# Shaping a minibinder against a Strongyloidea SEC63 domain-containing protein

The surface that the binder covers is a group of helices and their adjoining loops, where aromatic side chains lie between an acidic patch and the target's N-terminal segment. It belongs to a SEC63 domain-containing protein from Strongyloidea, of which the sequence below may be a single domain. All structures and binding effects described here come from computation, not from experiment.

Target sequence: MLIRQAPIESQFFKRIHDNLNAEIALGTVSNIDEAVTWLTYTYYYTRAIQNPIAYGLPHTILDKDPDLRQHLTRMVTDVAVKLDQKSDD

Starting binder sequence: PPPLSPAARKRQRMKERAAVLNLRDERESAREYLRQHGEDNPAAREQVARHIAELERRIREILAQ

Structure prediction before any mutation:
Amino acid sequence: MLIRQAPIESQFFKRIHDNLNAEIALGTVSNIDEAVTWLTYTYYYTRAIQNPIAYGLPHTILDKDPDLRQHLTRMVTDVAVKLDQKSDD
Amino acid sequence: PPPLSPAARKRQRMKERAAVLNLRDERESAREYLRQHGEDNPAAREQVARHIAELERRIREILAQ
Repeated sequence: MLIRQAPIESQFFKRIHDNLNAEIALGTVSNIDEAVTWLTYTYYYTRAIQNPIAYGLPHTILDKDPDLRQHLTRMVTDVAVKLDQKSDD
Repeated sequence: PPPLSPAARKRQRMKERAAVLNLRDERESAREYLRQHGEDNPAAREQVARHIAELERRIREILAQ
């Protein structure tokens, strides 16, 4: 729609992490598999599959991780670690 | 229509929550485009502003339910 080149996407990673935190806290997703499944419904997932380089992923990532589930698992794990660190307060 | 199974209800909730996030992400991408390129391309600016207004309306409709 907007840009013949890739859109400016600086907000996507930050928004996904913040929204995943909310879904975990609310209990909408109760485990890693559910969180990964939820992420596959997001626009981030659709764009990361089609243009991985724009999201800091190697062009060849789909050869080893064709549905990005390993990548998404790492993201969810990183968020869970950060939530544990934040709850120290 | 027949009631959704517990698994189907959870999946539907996940989809609904992702839909609002997707509209908000699209709106923010369009807003960022205007901040960076809006003065350079007036025709695109008007088209993008109209798109943002449409996204805002869709978000309001979902959140009013």

The 65-residue binder, which serves as the first lead, meets the target mainly through the first of its two helices. Below, target residues are always identified as such, and all others belong to the binder.

## Candidate 1

This candidate has glutamine in place of Arg11, isoleucine in place of Ala30 and tyrosine in place of Val48. Arg11 grazes target Tyr41, while the others make no lasting contact. Predicted affinity is essentially unchanged, and the starting design remains the current lead. Gln11 hydrogen-bonds to target Tyr41, Ile30 brushes target Ile8 and Tyr48 rests on target Ile3, so added contacts need not bring a net gain.

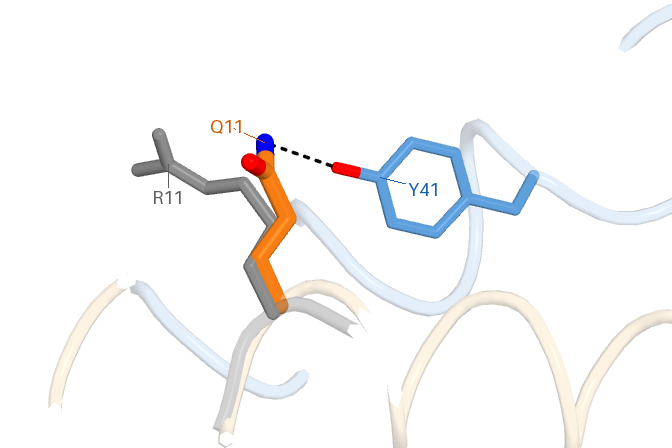
Glutamine (orange) in place of Arg11 (gray), beside target Tyr41 (blue). Throughout, dashed lines are the polar contacts of just the one model drawn; the text follows the consensus of the predictions, so the two can differ.

## Candidate 2

Leucine stands in place of Lys15, tyrosine in place of Asn22 and valine in place of Tyr33. Lys15 and Tyr33 touch target Tyr41 and Ile3 respectively, and Asn22 hydrogen-bonds to the target backbone at Tyr41 and Tyr43. The result is a far poorer predicted binder, with no reliable placement. A ring may be too bulky where Asn22 approaches the backbone, although that mutation is not isolated.

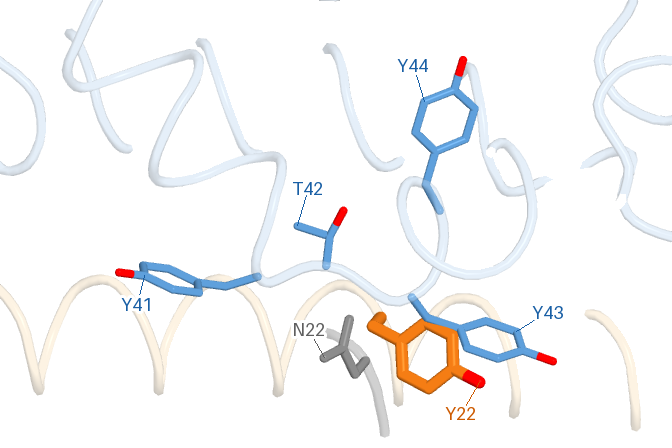
Tyrosine in place of Asn22, overlaid on the earlier pose near target Tyr41 to Tyr44.

## Candidate 3

The mutations are serine in place of Asn22, asparagine in place of His51, and arginine in place of both Gln36 and Glu61. Of these, only the backbone-bonding Asn22 and His51, against target Met1, make steady contact. Predicted affinity is lower. The binder shifts: Ser22 keeps the backbone bond to target Tyr43 but not Tyr41, Asn51 meets target Ile8, and Lys10 loses its bond to target Ser30. These lost hydrogen bonds may contribute.

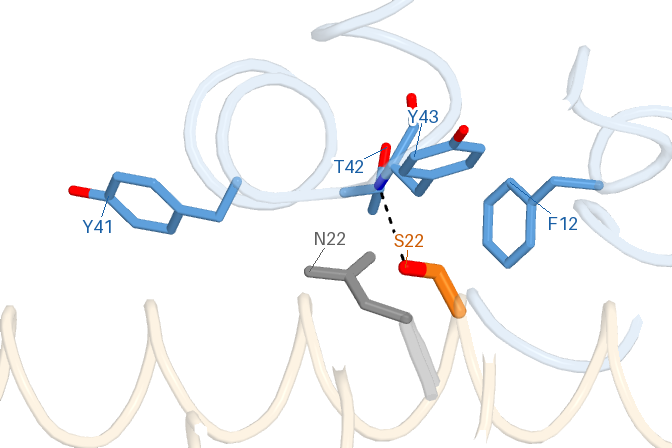
Serine in place of Asn22, with target Phe12, Tyr41, Thr42 and Tyr43.

## Candidate 4

Glutamate appears in place of both Lys10 and Asp25, with serine in place of Glu32. Lys10 bonds to target Ser30 and forms a salt bridge with target Glu34; Asp25 lies against target Phe12, and Glu32 skims target Ile8. The combination is predicted to be very harmful, and no dependable complex emerges. Reversing the charge at position 10 plausibly turns attraction into repulsion.

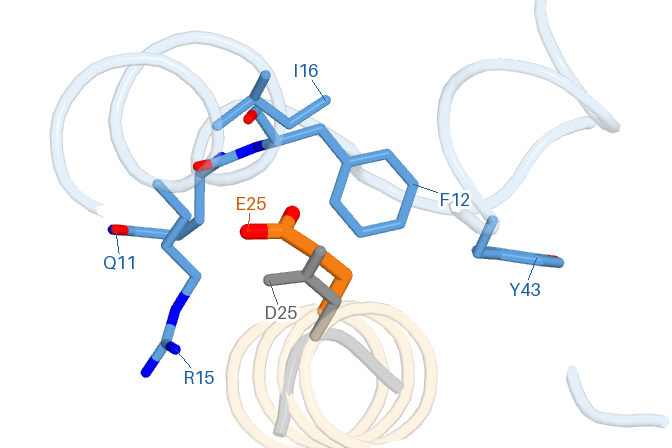
Glutamate in place of Asp25, overlaid on the earlier pose near target Gln11, Phe12 and Arg15.

## Candidate 5

Here methionine is in place of Lys15, tyrosine in place of both Arg17 and Val48, and valine in place of His51. Arg17 forms a salt bridge with target Glu23, Lys15 and His51 touch target Tyr41 and Met1, and Val48 is free. The candidate is predicted to bind much more weakly. Its position is uncertain, but losing the arginine's charge is one likely cost.

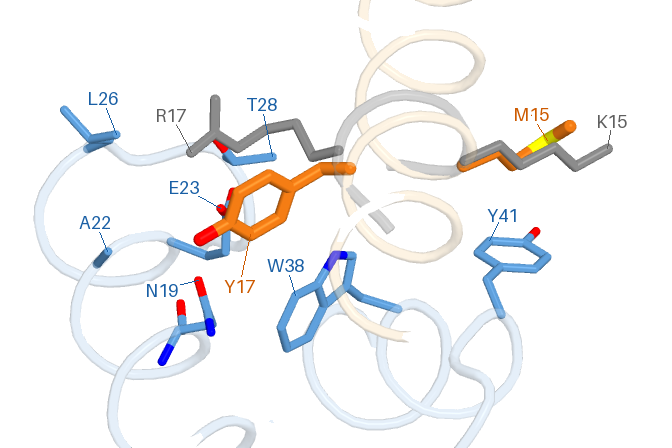
Methionine in place of Lys15 and tyrosine in place of Arg17, overlaid on the earlier pose near target Glu23 and Tyr41.

## Candidate 6

This candidate carries threonine in place of Asp25, glutamine in place of His51, and arginine in place of both Glu46 and Glu61. Asp25 and His51 contact target Phe12 and Met1; neither glutamate has a steady partner. It is a better predicted binder and becomes the current lead. Thr25 stays on target Phe12, Gln51 only grazes target Met1, and Ala18 now reaches target Trp38. Closer packing or the more positive charge could be responsible, but the contacts do not settle it.

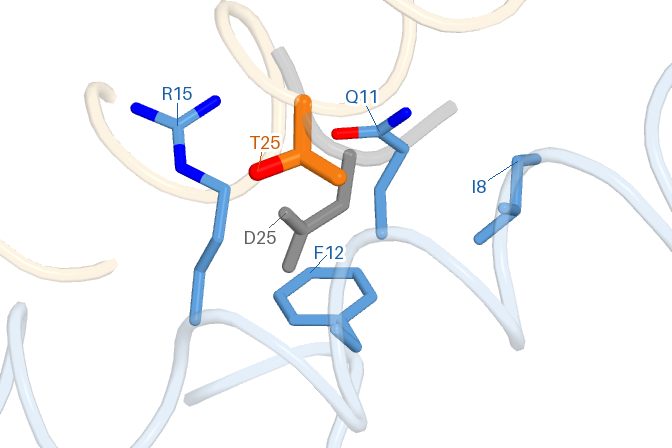
Threonine in place of Asp25, with target Ile8, Gln11, Phe12 and Arg15.

## Candidate 7

Arginine is put in place of Lys15, proline in place of Arg17 and aspartate in place of Ser29. Lys15 leans on target Tyr41, Arg17 pairs with target Glu23, and Ser29 is unengaged. By the score, this is far inferior to the current lead, and the binder cannot be placed with confidence. Proline removes the positive charge and probably disturbs the helix too.

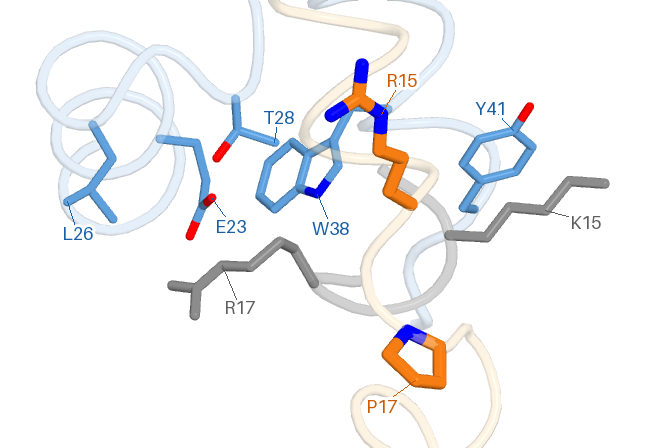
Proline in place of Arg17 and arginine in place of Lys15, overlaid on the earlier pose near target Glu23 and Tyr41.

## Candidate 8

Lysine is in place of Arg17, phenylalanine in place of Leu21, glutamine in place of Glu26 and asparagine in place of Glu28. Besides the Arg17 salt bridge, this involves Leu21's seat on target Asn19, Trp38 and Thr42, Glu26's bond to target Tyr43, and Glu28's faint contact with target Arg15. Predicted affinity is far lower, without a trustworthy pose. Even substitutions that preserve charge or hydrophobicity may have an unsuitable reach or shape.

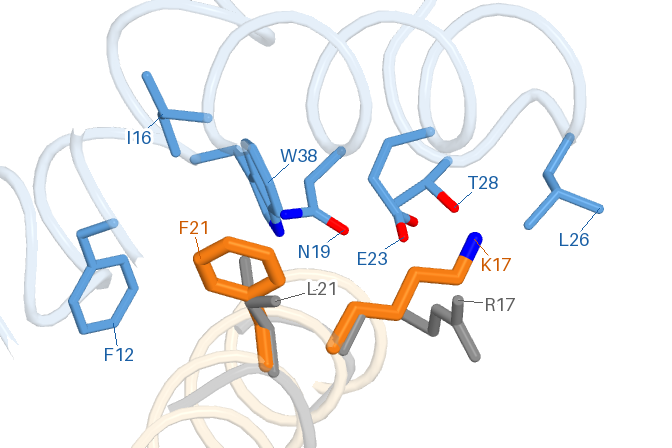
Phenylalanine in place of Leu21 and lysine in place of Arg17, overlaid on the earlier pose near target Asn19, Glu23 and Trp38.

## Candidate 9

Alanine in place of Met14 accompanies serine in place of Glu28 and leucine in place of Ser29. Met14 nestles among target Thr28, Val29, Glu34, Thr37, Trp38 and Tyr41, whereas the others make little or no contact. This is a much poorer predicted binder, with no settled arrangement. Alanine's methyl group presumably leaves the methionine's hollow unfilled.

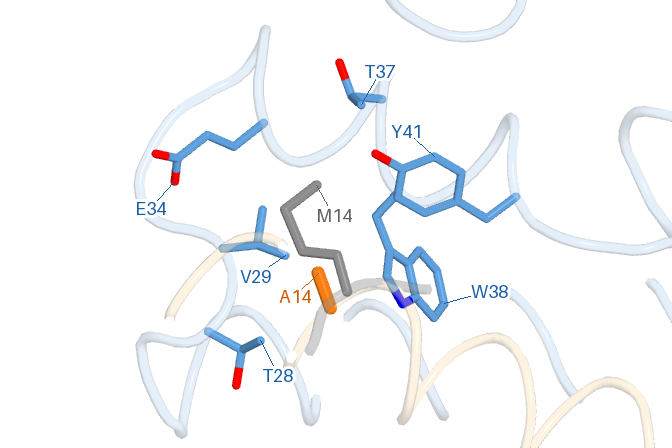
Alanine in place of Met14, with target Val29, Glu34, Thr37, Trp38 and Tyr41.

## Candidate 10

The candidate has tyrosine in place of the enclosed Met14, methionine in place of the backbone-bonding Asn22 and glutamine in place of the free Ser29. Together they are predicted to be very harmful, leaving the complex poorly defined. A rigid ring may not fit where flexible methionine does, and Met22 lacks asparagine's hydrogen-bonding amide.

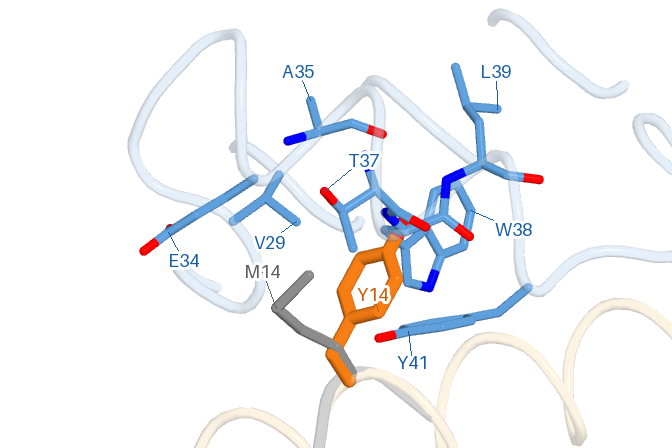
Tyrosine in place of Met14, overlaid on the earlier pose near target Glu34, Trp38 and Tyr41.

## Candidate 11

Alanine stands in place of Arg11, glutamate in place of Lys15, isoleucine in place of Leu21 and proline in place of Glu26. Arg11 and Lys15 border target Tyr41, Leu21 covers target Trp38, and Glu26 bonds to target Tyr43. Predicted binding is much weaker, and no convincing pose results. A proline within the helix is a likely cause, though altered branching at position 21 could also matter.

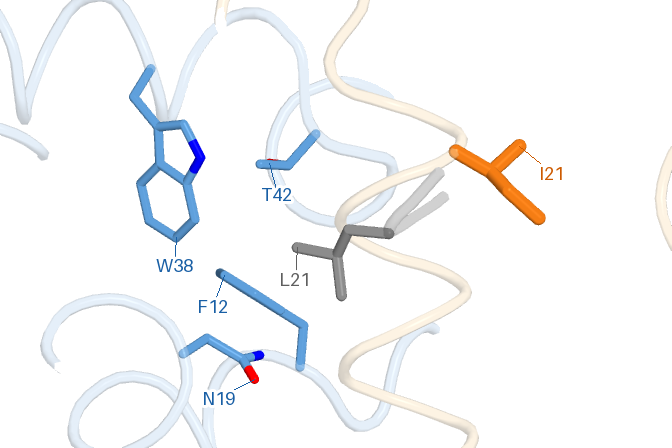
Isoleucine in place of Leu21, with target Phe12, Asn19, Trp38 and Thr42.

## Candidate 12

Aspartate is in place of Asn22, phenylalanine in place of Glu26 and lysine in place of Ile52. Asn22 and Glu26 both hydrogen-bond to target Tyr43, while Ile52 has no steady partner. The candidate is predicted to bind far more tightly and becomes the current lead.

The binder shifts, with Phe26 against target Ile8 and Phe12, Asp22 still bonded to the backbone of target Tyr43, and Lys52 free. Glu28 gains a salt bridge with target Arg15. Covering nonpolar surface with an aromatic ring is a plausible explanation, but the mutations cannot be credited separately.

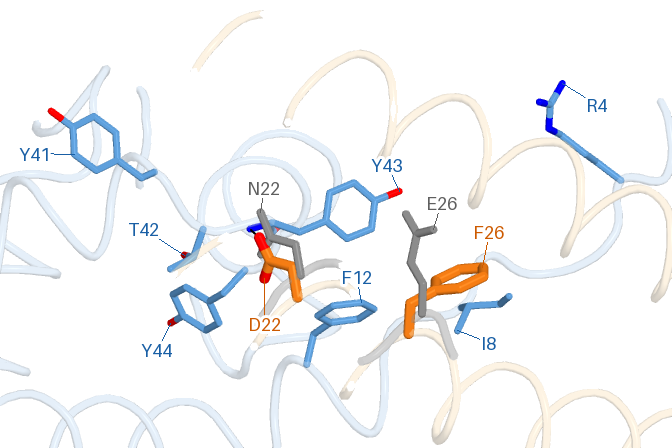
Aspartate in place of Asn22 and phenylalanine in place of Glu26, with target Ile8, Phe12 and Tyr43.

## Candidate 13

Tyrosine appears in place of both Lys10 and Lys15, with glutamine in place of Glu54. Lys10 and Glu54 form salt bridges with target Glu34 and Arg47 respectively, and Lys15 touches target Tyr41. Predicted affinity is far lower. Tyr10 hydrogen-bonds to target Glu34 and the backbone of target Thr28, and Tyr15 retains the lysine's contact, but Gln54 disengages. The new hydrogen bonds apparently do not compensate for the lost charge pairs.

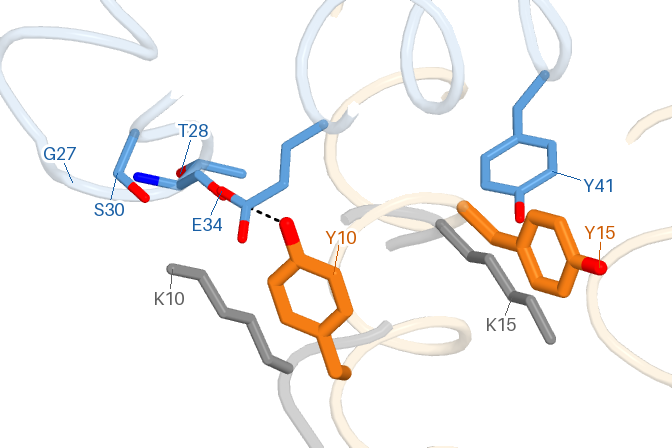
Tyrosines in place of Lys10 and Lys15, with target Thr28, Ser30, Glu34 and Tyr41.

## Candidate 14

Asparagine is in place of Lys10, isoleucine in place of Val48, and tryptophan in place of both Thr25 and Gln51. Lys10 pairs with target Glu34, Thr25 touches target Gln11 and Phe12, Val48 touches target Ile8, and Gln51 bonds to that residue's backbone and to target Tyr43. The candidate is inferior by the score. Trp25 spreads across the target's N-terminal loop and Trp51 bonds to the backbone of target Ala6, but Asn10 hardly reaches the target and Ile48 loses contact. The lost polar interactions may outweigh the broader packing.

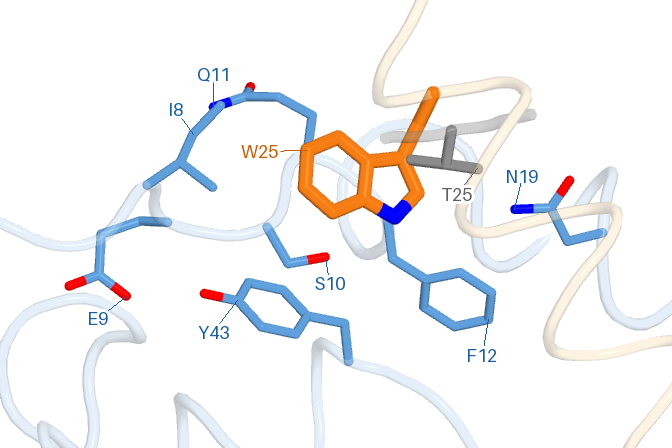
Tryptophan in place of Thr25, with target Ile8 to Phe12 and Tyr43.

## Candidate 15

This candidate has aspartate in place of Thr25, glycine in place of Ser29 and isoleucine in place of Gln51. Thr25 and Ser29 lie against target Gln11, and Gln51 links target Ile8 and Tyr43. It is a far poorer predicted binder. Asp25 gains bonds to target Ser10 and the neighboring backbone, but Ile51 merely rests on target Ile8, and Phe26 leaves target Phe12. Losing the glutamine's bonds may be costly, and glycine may loosen the helix.

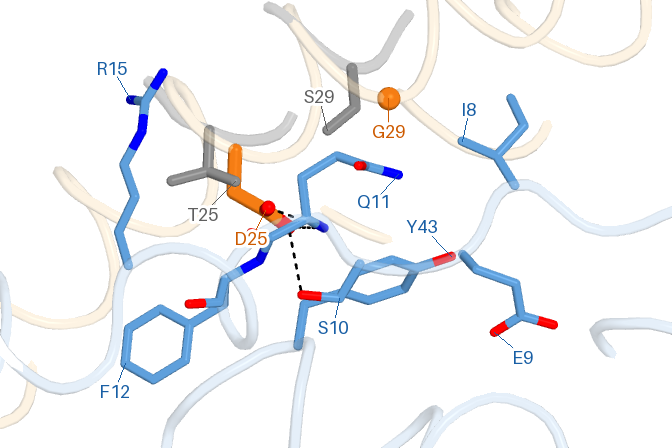
Aspartate in place of Thr25 and glycine in place of Ser29, with target Ser10, Gln11 and Phe12.

## Candidate 16

Methionine is put in place of Phe26, glycine in place of Ser29 and tryptophan in place of Tyr33. All three original residues contact the target's N-terminal segment, with Tyr33 bonding to target Gln5 and the backbone of target Ala6. The set is predicted to be very harmful. The binder moves, bringing Met26 to target Ile24, Ala80 and Leu83, and Trp33 to target Asp18 and Asn21. This suggests that the original residues collectively help fix its orientation.

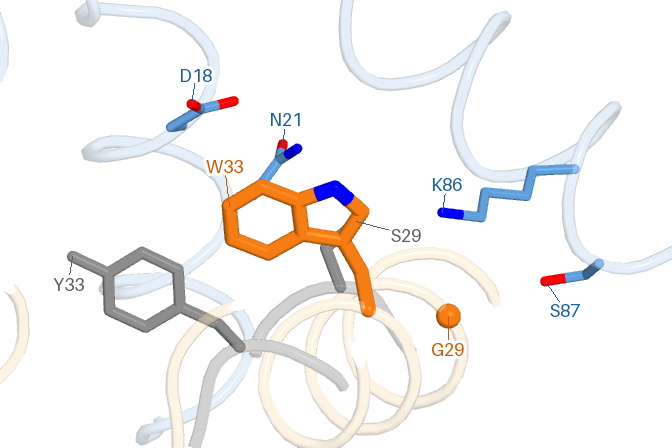
Tryptophan in place of Tyr33 and glycine in place of Ser29, with the old binder overlaid on the new pose near target Asp18, Asn21 and Ser87.

## Candidate 17

Isoleucine stands in place of Met14, aspartate in place of Thr25, alanine in place of His37 and glutamate in place of Arg50. Met14 fills its hollow and Thr25 touches target Gln11 and Phe12; His37 skims target Gln5, and Arg50 is free. Predicted binding is weaker. Asp25 again bonds to target Ser10, but Ile14 misses target Thr37, and the bond from its backbone to target Trp38 disappears. A shorter, branched side chain may fill this space less well.

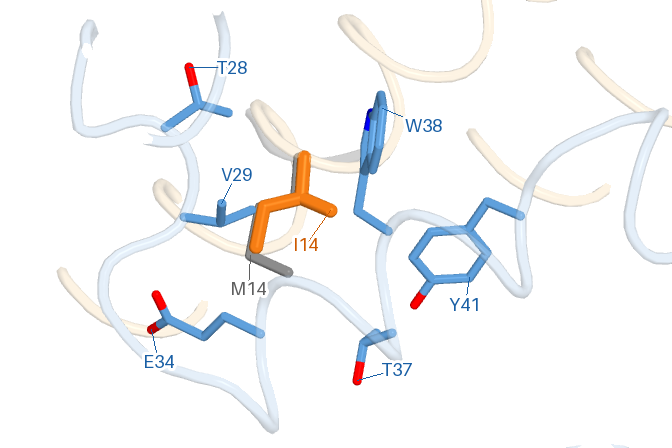
Isoleucine in place of Met14, with target Val29, Glu34, Thr37, Trp38 and Tyr41.

## Candidate 18

The mutations are asparagine in place of Arg11, serine in place of Tyr33 and tryptophan in place of Gln51. Arg11 brushes target Tyr41, while Tyr33 and Gln51 both touch target Ile8 and bond to the backbone of its loop. By the score the candidate is far inferior, and its placement is unresolved. Changing both residues together probably releases that loop.

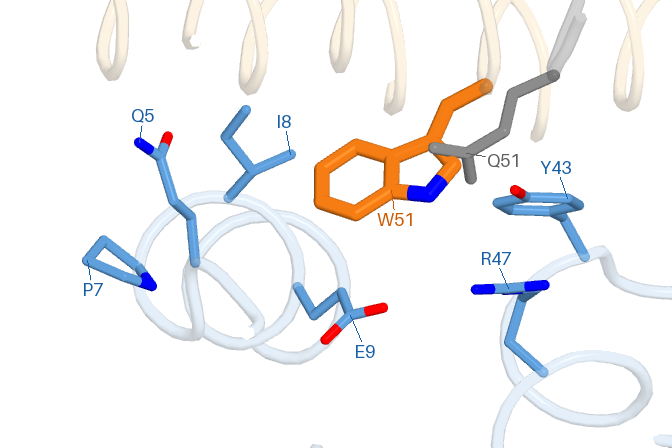
Tryptophan in place of Gln51, with target Pro7, Ile8 and Tyr43.

## Candidate 19

Serine is in place of Asp22, aspartate in place of Thr25 and glutamate in place of Arg27. Asp22 bonds to the backbone of target Tyr43, Thr25 touches target Gln11 and Phe12, and Arg27 is unengaged. Predicted affinity is higher, making this the current lead.

Ser22 preserves the backbone bond, Asp25 bonds to target Ser10 and the backbone of target Gln11, and Glu27 stays free. Arg11 also gains a bond to target Tyr41. These bonds may help, but Ser22 and Asp25 each occur in poorer candidates too, so any benefit seems to depend on context.

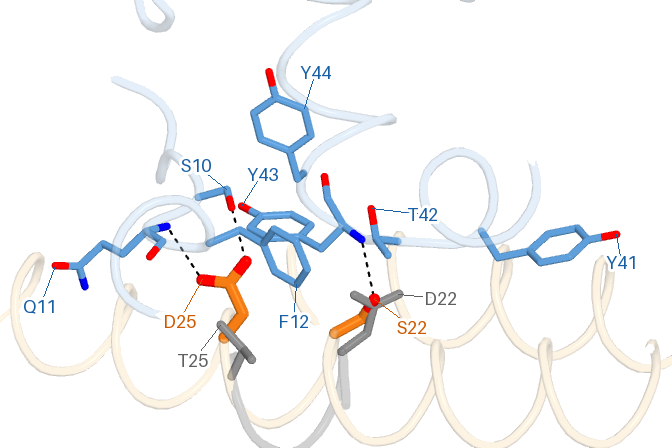
Aspartate in place of Thr25 and serine in place of Asp22, with target Ser10, Gln11, Phe12 and Tyr43.

## What the target wants from a binder

Candidate 19, built on candidates 6 and 12, is the best overall and a far better predicted binder than the starting design.

Final binder sequence: PPPLSPAARKRQRMKERAAVLSLRDFEESAREYLRQHGEDNPAARRQVARQKAELERRIRRILAQ

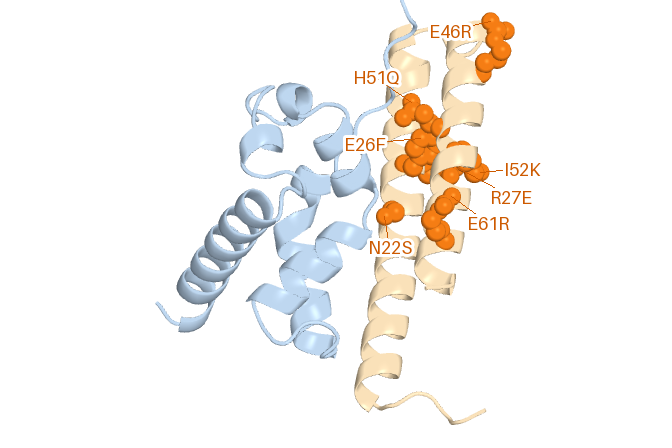
The final complex, with the target pale blue, the binder pale orange and side chains that differ from the start as orange spheres.

Because mutations always arrive in groups, preferences at single positions are inferences. The predictions favor a hydrophobic center of flexible methionine at 14 and leucine at 21 against target Trp38. Beside it, they favor long, positive side chains, with Lys10 facing target Glu34 and Arg17 facing target Glu23. Position 22 suits a small polar residue that can bond to the backbone of target Tyr43.

Toward the target's N-terminus, the predictions favor phenylalanine at 26 over target Ile8, along with Tyr33 and Gln51, which combine packing with hydrogen bonds to the loop backbone. Aspartate or threonine can serve at 25, depending on its neighbors, while Ser29 bonds to the loop and Glu28 pairs with target Arg15.

The predictions disfavor proline or glycine in the contact helix, removal of the salt bridges, bulky residues at 22, and reshaping of the side chains at 14 and 21. Larger aromatic residues that add contact at the expense of established polar interactions also accompany lower predicted affinity.